Designing an antibody Fv against a Staphylococcus aureus BRCT domain-containing protein

This site mixes acidic side chains, nonpolar patches and an exposed loop. The chemical problem is to cover the nonpolar surface while compensating nearby polar groups for the water they lose. The target is a BRCT domain-containing protein from Staphylococcus aureus, and the binder is an antibody Fv.

Target sequence: MHIKSHIFYGKHICFTGALKSFTRKDIAQKITDIGSIFDHSVKKTTNYLIVGNLENLEKTHNYKKSSKIIKAEKLLNEGQDIEILSEMDFLKFL

Starting design: VH: QVQLQESGPGLVKPSETLSLTCTVSGSSFLFFHAHWVRQPPGKGLEGLGVIYHDGDTYYNSALMSRVTISKDNSKSQVSLKMSSLTAADTAVYYCARIVPKGERSVWGQGTTVTVSS VL: DIQMTQSPSSLSASLGDRVTISCSASQGISNYLNWYQQKPDGTVKLLIYYASNLKSGVPSRFSGSGSGTDYTLTISSLQPEDIATYYCQQSYSKPYTFGGGTKLEIK

Computed backbone of the complex, before any changes:
């Protein structure tokens, strides 16, 4: 079931915003099949935050961020090993 | 995964301004932070500074009067400008993402800059 | 900026030797210290992050230890591919700063 060579194997993944390609239930199952851990919230152990609908956020100066994005940015600035990806980039790696 | 590639002139003249770019791929650039680090021939690594995703910058205090780091989200590029070049600025210049509490730091290949009169 | 002092600046050792490289910070850095290996071709690789955590894929002969201002990189049994220059780097205070490097050669 798990795919040990996959870049997401063993990684904690959290999602924010609606995804175009998957329901939350379906993507949670898909990453779990790879061997990832689905995080319901951004924690110090979260490795990825996947941001749905990032196109609406492309102008960083004036967009309204979700609480998950704000938490992930804070953790990133504090030096935690977290990466924030668009849905498009996430799908390229899936 | 994340890839960083430096580009710029190989040869520049003293007193001119160096302009280098770092092109980022394999990550959502809007949330990316990048460091510039250089290494003169036969010498050690010297951090020049960092730019964070929100535009905040922190510079090496010895060089801060001559160094500017900026980012262009539309081009997925981080830039280094360094004014008033001398021969002492001859070095390999790297861009890097450094992660303090994790293993996913990444370095570019480096680009060689020679400052010659 | 935090000054990082690395010793020795160069080191020659035999295959199989235990090698120790020291790094000292001008103030406490709370384990915010990375170790890098730079091969002769200029390639820079992370070995150890946050003082003691081994990067995935790095051989277990590499280890890091220390606290406060004083940190150590150890190679338990030197191998031929370990010919490189090693750098410590603090990530406690921005901008991040590096030690002067330790050039490791094999006798």
């Amino acid at each position: 079931m798990h795919i040990k060579s996959h870049i997401f194997y063993g990684k904690h993944i959290c999602f924010t915003g609606a995804l175009k390609s998957f329901t939350r239930k379906d993507i949670a199952q898909k990453i779990t099949d790879i061997g990832s851990i689905f995080d319901h919230s951004v924690k110090k152990t979260t490795n990825y935050l996947i941001v749905g609908n990032l196109e609406n956020l492309e102008k960083t100066h004036n967009y309204k961020k979700s609480s998950k994005i704000i938490k992930a940015e804070k953790l990133l600035n504090e030096g935690q090993d977290i990466e924030i990806l668009s849905e498009m980039d996430f799908l390229k790696f899936l | 995964q994340v890839q960083l590639q430096e580009s710029g002139p190989g040869l520049v003249k003293p007193s001119e301004t160096l302009s280098l770019t770092c092109t980022v791929s394999g990550s959502s650039f809007l949330f990316f932070h990048a460091h510039w680090v250089r290494q003169p021939p036969g010498k050690g690594l010297e951090g020049l500074g960092v730019i964070y995703h929100d535009g905040d910058t922190y510079y090496n205090s010895a060089l801060m009067s001559r160094v500017t780091i900026s980012k262009d989200n539309s081009k997925s590029q981080v830039s280094l400008k360094m004014s008033s070049l001398t021969a002492a600025d001859t070095a390999v210049y790297y861009c890097a993402r450094i992660v303090p509490k994790g293993e996913r730091s990444v370095w570019g290949q480096g680009t060689t800059v020679t400052v010659s009169s | 900026d935090i000054q990082m002092t690395q010793s020795p600046s160069s080191l020659s050792a035999s295959l199989g030797d235990r090698v120790t490289i020291s790094c000292s910070a001008s103030q406490g850095i709370s384990n915010y210290l990375n170790w890098y290996q730079q091969k002769p071709d200029g390639t820079v690789k992370l070995l150890i992050y946050y003082a003691s955590n081994l990067k995935s894929g790095v051989p277990s002969r590499f280890s890091g230890s220390g606290s406060g201002t004083d940190y150590t990189l150890t190679i338990s049994s030197l191998q031929p591919e370990d010919i490189a220059t090693y750098y410590c780097q603090q990530s406690y205070s921005k901008p991040y700063t590096f030690g002067g490097g330790t050039k490791l050669e094999i006798k």

Residues are numbered sequentially along each chain, not by an antibody convention. Every structure and change in binding described here is predicted, not measured.

1. The first mutant combines heavy-chain F31N and R104N. F31, in CDR-H1, rests against target L54, I69, E73 and I84. R104, in CDR-H3, forms salt bridges with target D81 and E83 and hydrogen bonds with Y48 and the backbones of N47 and D81. Due to these substitutions, the predicted interaction is severely undermined. No reliable binding pose emerges, and the loss of either large side chain could be responsible.

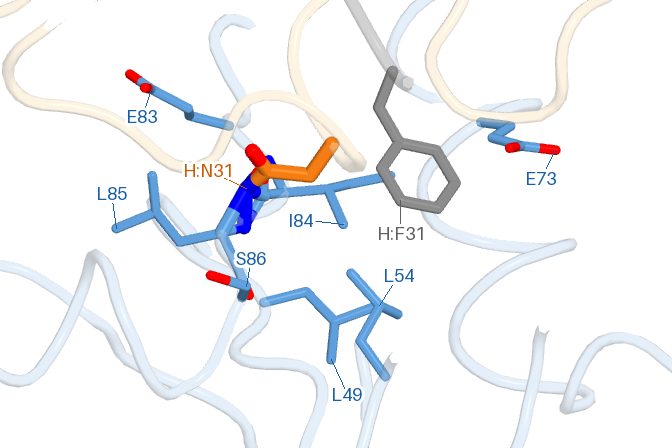
Heavy-chain F31N near target L54, E73 and I84, with the old side chain gray, the new one orange and target residues blue. Only one of the repeated predictions is pictured each time, with dashes for its possible hydrogen bonds; the text follows the consensus of the predictions, so the two can differ.

2. Heavy-chain S28K replaces a CDR-H1 serine that touches target L85 and hydrogen-bonds to D89 and the S86 backbone. Carrying it, the binder forms a weaker predicted interaction than the starting design. Its placement is uncertain. Lysine complements aspartate in charge, but is probably too long to reproduce serine's close hydrogen bonds.

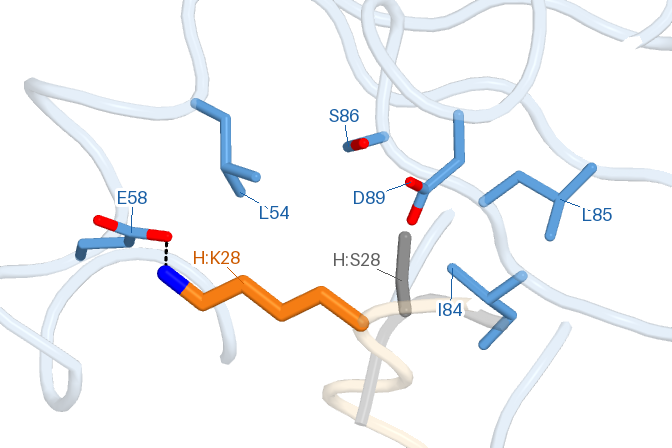
Heavy-chain S28K near target L85, S86 and D89.

3. Heavy-chain L30Y and Y52R change a CDR-H1 leucine lying against target E58 and a CDR-H2 tyrosine grazing target N77. Compared with the starting design, this mutant shows a gain in predicted affinity, and both substitutions are kept. The new residues have the same partners, while heavy-chain H33 gains contact with target L76 and heavy-chain R104 adds a backbone hydrogen bond to target D81. Small rearrangements or added positive charge may help, but neither substitution is tested alone.

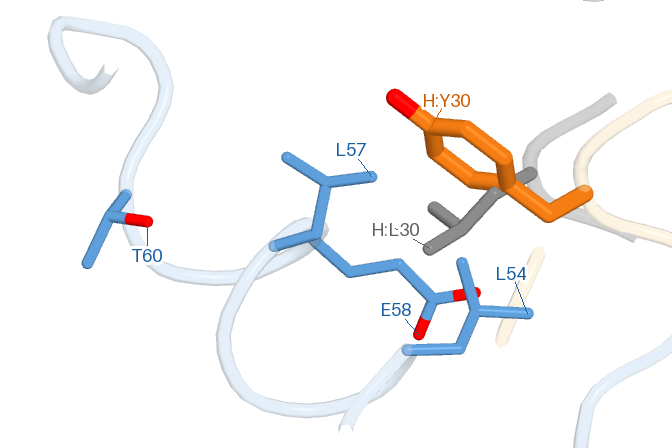
Heavy-chain L30Y near target L57 and E58.

4. Heavy-chain F31Y, H33N and H53Y come together. At this stage F31 touches target L54, E73 and I84, H33 touches target L76 and N77, and H53 hydrogen-bonds to target E73. Set against the best design so far, the mutant is predicted to be a much stronger binder, and all three are carried forward. Y31 nestles against target L57, E73, L76 and I84 and hydrogen-bonds to E73. Y53 covers target L76, which N33 hardly reaches, and both Y53 and heavy-chain R52 hydrogen-bond to target N77. Tyrosine plausibly suits this mixed surface by offering both a ring and a hydroxyl, although the credit belongs to the whole set.

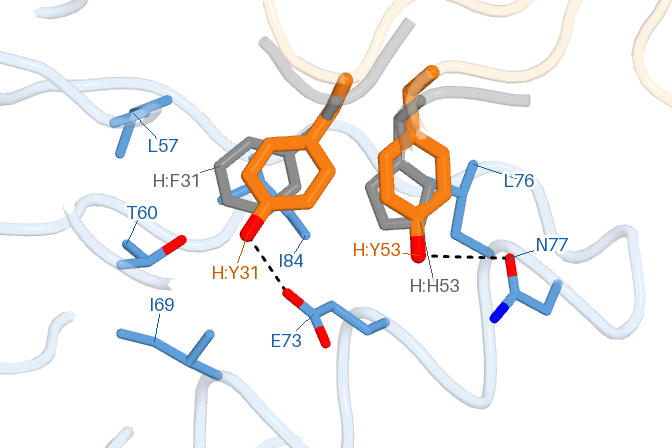
Heavy-chain F31Y and H53Y near target L57, E73, L76, N77 and I84.

5. Heavy-chain S28H and Y31K replace the serine bonded to target D89 and the tyrosine bonded to target E73. For predicted binding, the pair is highly detrimental. H28 only brushes target L85 and D89. K31 forms a salt bridge with target E73 but approaches the positive K65, and the new ion pair apparently cannot repay the lost packing and hydrogen bonds.

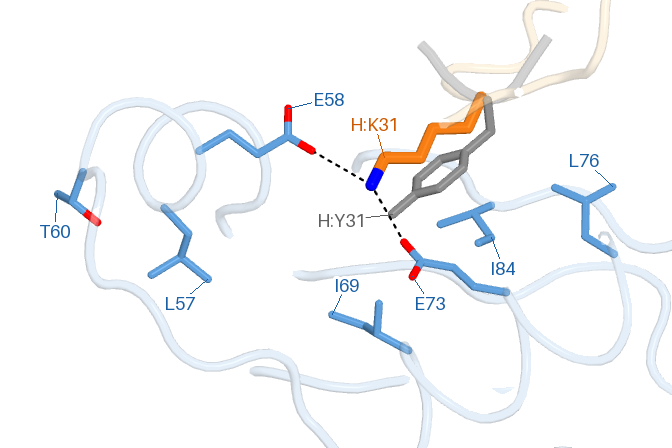
Heavy-chain Y31K near target L57, E73, L76 and I84.

6. Heavy-chain Y30M and Y31R remove two rings, one against target L57 and E58, the other among target L57, E73, L76 and I84. Due to these substitutions, the modelled interaction is greatly undermined. M30 finds no lasting contact, while R31 pairs with target E73 and touches I84 but lies near K65. Reduced packing and charge repulsion are again likely costs.

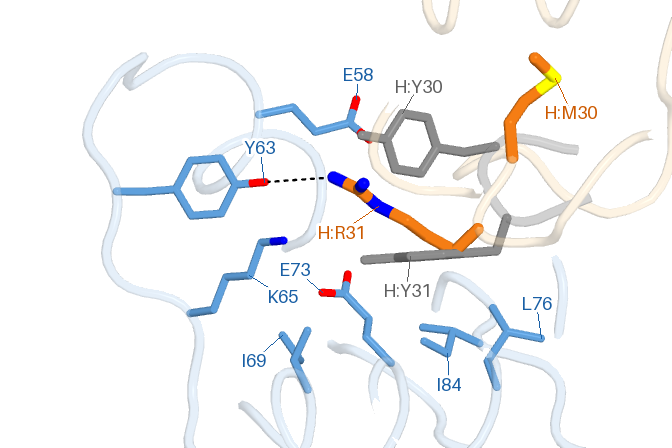
Heavy-chain Y31R and Y30M near target E58, K65, E73 and I84.

7. Heavy-chain Y31F and R104F remove the hydroxyl bonded to target E73 and the charge paired with target D81 and E83. Carrying both, the binder forms a far weaker predicted interaction than the best design so far. No dependable pose is found. Earlier designs dock with F31, so suspicion falls on losing arginine, though this mutant does not isolate it.

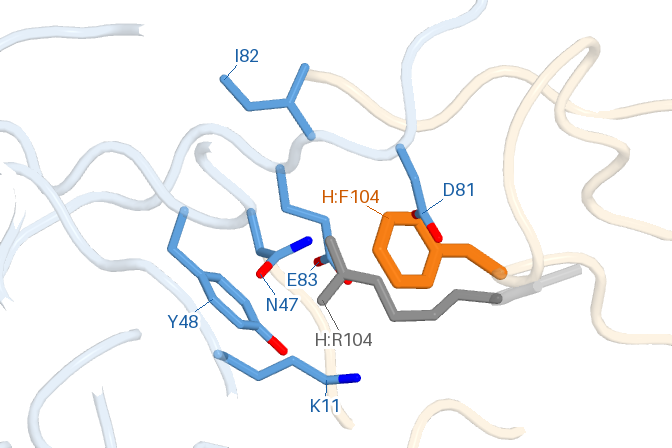
Heavy-chain R104F, overlaid on the earlier design's pose, near target Y48, D81 and E83.

8. Heavy-chain S27N, R52K and R97L alter all three heavy-chain CDRs. S27 hydrogen-bonds to target E83, R52 hydrogen-bonds to target N77, and R97 forms a salt bridge with target E83. Compared with the best design so far, the mutant shows a large loss of predicted affinity. Its contacts cannot be assigned, but disturbing two partners of one carboxylate may be costly.

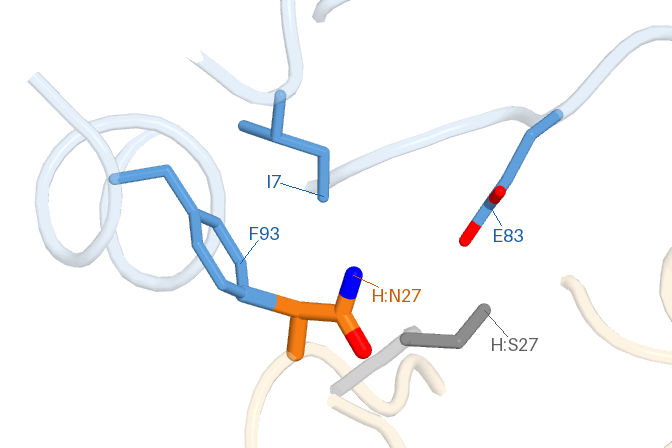
Heavy-chain S27N near target I7, E83 and F93.

9. Heavy-chain P100S replaces a CDR-H3 proline resting on target G79. Set against the best design so far, this mutant is predicted to be a weaker binder. Serine hydrogen-bonds to the G79 backbone, but heavy-chain K101 loses its packing there. Proline's rigidity probably shapes the loop in a way that is worth more than the extra bond.

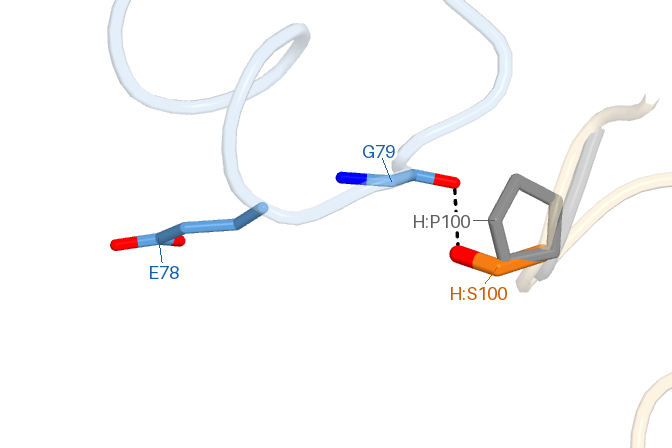
Heavy-chain P100S near target E78 and G79.

10. Heavy-chain V99A shortens a CDR-H3 side chain that lies against target D81. For predicted binding, it is strongly detrimental. Alanine makes no stable contact, heavy-chain K101 loses its packing on target G79 and Q80, and heavy-chain E103 loses its backbone bond to target D81. Valine thus seems to brace its neighbours against the target loop.

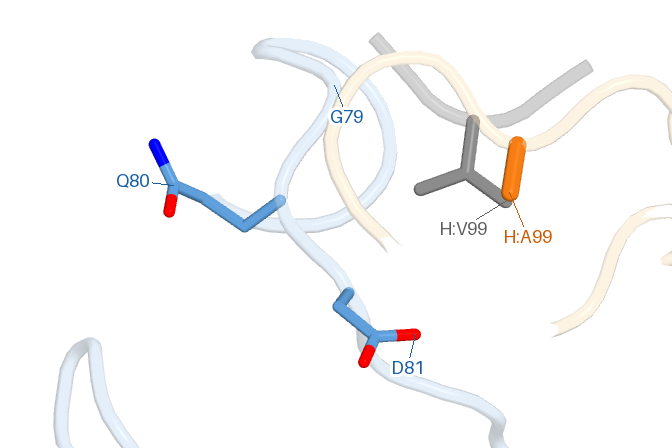
Heavy-chain V99A near target G79, Q80 and D81.

11. Heavy-chain G26L, Y31G and Y53D change a glycine skimming target F93 and the two tyrosines flanking target L76. Due to these substitutions, the computed interaction is badly undermined. The pose shifts, and L26 meets target D89 and F93. However, G31 retains only faint contacts and D53 brings negative charge near target E73, which together probably outweigh the new packing.

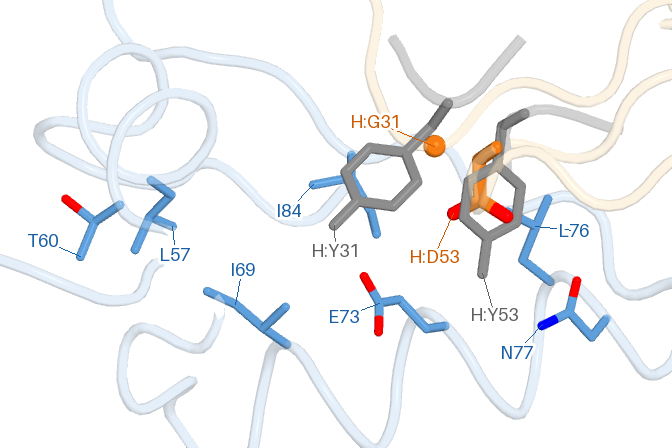
Heavy-chain Y31G and Y53D near target E73, L76, N77 and I84.

12. Heavy-chain D54E lengthens a CDR-H2 residue that has no persistent contact with the target. Carrying it, the binder forms a stronger predicted interaction than the best design so far, and the substitution is kept. Glutamate makes no persistent contact either, so the contacts do not explain the gain.

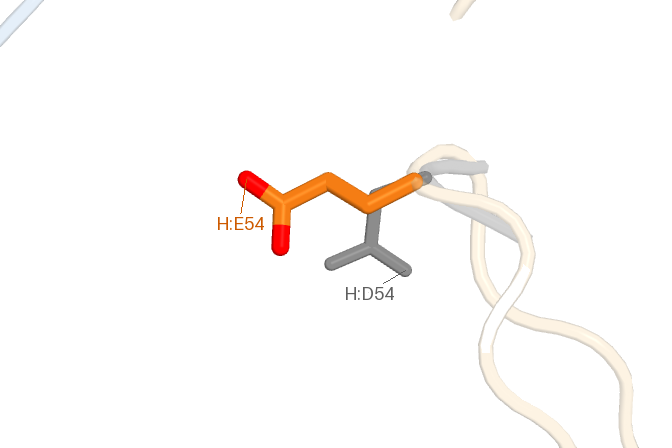
Heavy-chain D54E, with no target residue close enough to be drawn.

13. Heavy-chain K101A and R104Y both lie in CDR-H3. K101 touches target G79 and Q80 and bonds backbone to backbone with G79, while R104 engages target N47, Y48, D81 and E83. Compared with the best design so far, the mutant shows a steep loss of predicted affinity. No convincing pose remains, plausibly because two positive charges disappear beside an acidic patch.

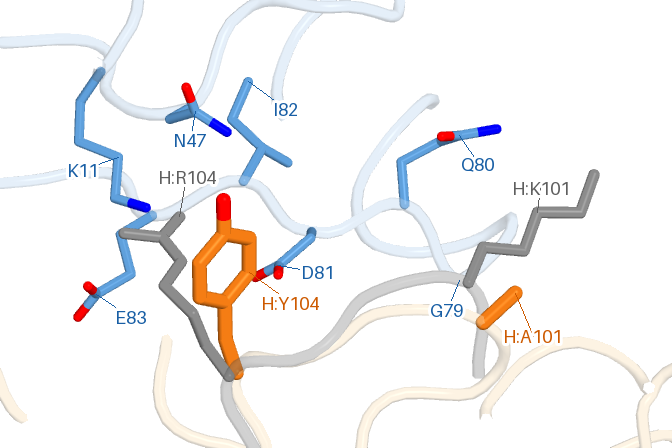
Heavy-chain R104Y and K101A, overlaid on the earlier design's pose, near target G79, Q80, D81 and E83.

14. Heavy-chain R52N and R104F replace the arginine bonded to target N77 and the one bridging target D81 and E83. Set against the best design so far, the mutant is predicted to be a much weaker binder. Its pose is unresolved. Phenylalanine cannot supply arginine's polar network, though R52N may contribute too.

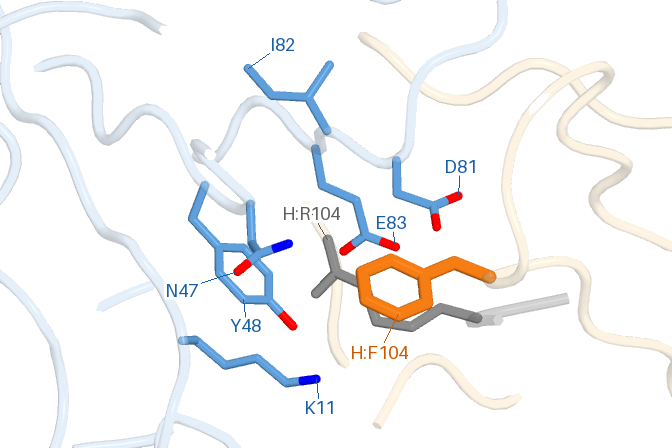
Heavy-chain R104F near target N47, Y48, D81 and E83.

15. Heavy-chain P100L and G102E change the proline on target G79 and a glycine just reaching target D81. For predicted binding, the pair is very detrimental. The binder cannot be placed with confidence. Replacing proline and glycine may distort CDR-H3, and glutamate may be repelled by target D81.

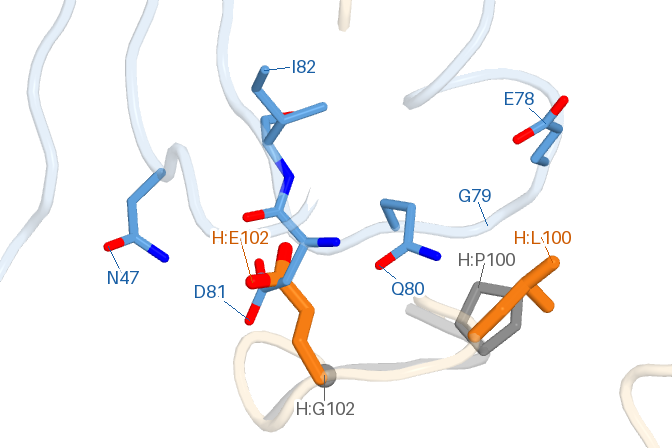
Heavy-chain G102E and P100L, overlaid on the earlier design's pose, near target G79, Q80 and D81.

16. Heavy-chain Y53T and G102K replace the tyrosine contacting target L76 and N77 and the same glycine beside target D81. Due to these substitutions, the predicted interaction is greatly undermined, and no trustworthy pose results. Mutants with either charge at heavy-chain position 102 fare poorly, hinting at a need for glycine, but the lost ring could also explain this result.

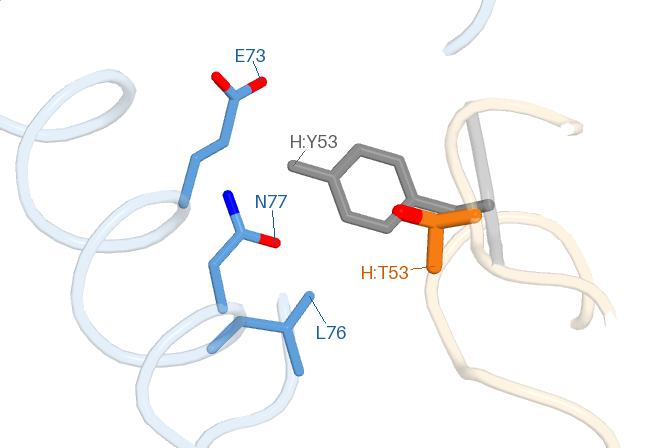
Heavy-chain Y53T, overlaid on the earlier design's pose, near target E73, L76 and N77.

17. Heavy-chain S28M and light-chain Y32K replace the serine bonded to target S86 and D89 and a CDR-L1 tyrosine grazing target E78. Carrying both, the binder forms a weaker predicted interaction than the best design so far. M28 lies against target I84, L85 and S86 without hydrogen bonds, and K32 scarcely reaches target E78. Heavy-chain N73 also loses its bond to target E58. The added packing seemingly falls short of replacing these polar contacts.

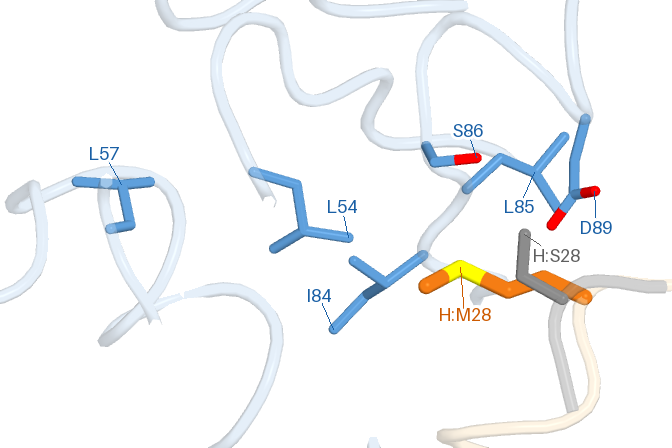
Heavy-chain S28M near target I84, L85, S86 and D89.

18. Heavy-chain S28E, Y53D and R97N change partners of target D89, N77 and E83, respectively. Compared with the best design so far, the mutant shows a large loss of predicted affinity. It has no well-defined pose. Adding two acids and removing an arginine probably creates repulsion at this acidic site.

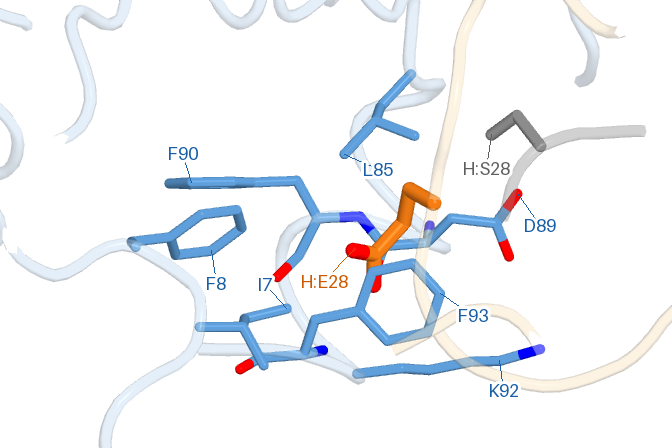
Heavy-chain S28E, overlaid on the earlier design's pose, near target L85, D89 and F93.

The best design overall is mutant 12, which carries heavy-chain L30Y, F31Y, H33N, Y52R, H53Y and D54E. It is predicted to bind far better than the starting design, with a confidently modelled interface.

Final design: VH: QVQLQESGPGLVKPSETLSLTCTVSGSSFYYFNAHWVRQPPGKGLEGLGVIRYEGDTYYNSALMSRVTISKDNSKSQVSLKMSSLTAADTAVYYCARIVPKGERSVWGQGTTVTVSS VL: DIQMTQSPSSLSASLGDRVTISCSASQGISNYLNWYQQKPDGTVKLLIYYASNLKSGVPSRFSGSGSGTDYTLTISSLQPEDIATYYCQQSYSKPYTFGGGTKLEIK

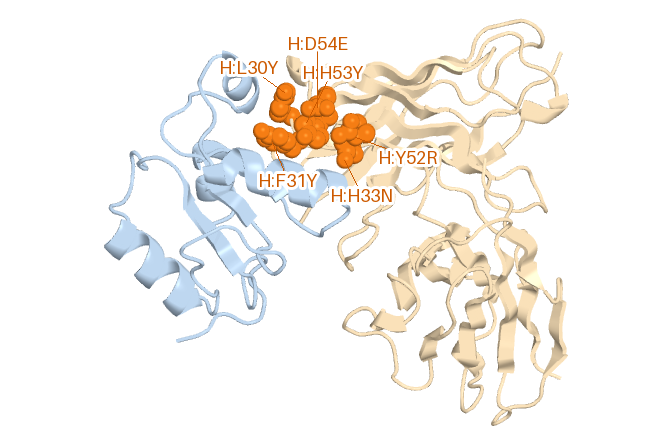
The whole final complex, with the target pale blue, the binder pale orange and side chains that differ from the start as orange spheres.

The predictions favor an interface carried by the heavy chain. Over the target's helical surface, they favor tyrosines at heavy-chain positions 30, 31 and 53, whose rings cover target L57, L76 and I84, with hydrogen bonds from the latter two to target E73 and N77. Heavy-chain N33 and R52 accompany these gains without separate evidence, and E54 helps for reasons unseen.

At target D81 and E83, the predictions favor keeping heavy-chain R104 and R97, with S27 as a further hydrogen-bond partner, although these are only changed in combinations. Single substitutions support a small polar serine at heavy-chain 28, a branched valine at 99 and a rigid proline at 100.

The designs predicted to bind worse suggest what to avoid in the heavy chain: long side chains at 28, positive charge or glycine at 31, an acid at 53, charged residues at 102, and a ring or amide in place of arginine at 104. Even on this acidic target, positive charge appears useful only where it fits the local geometry and preserves packing.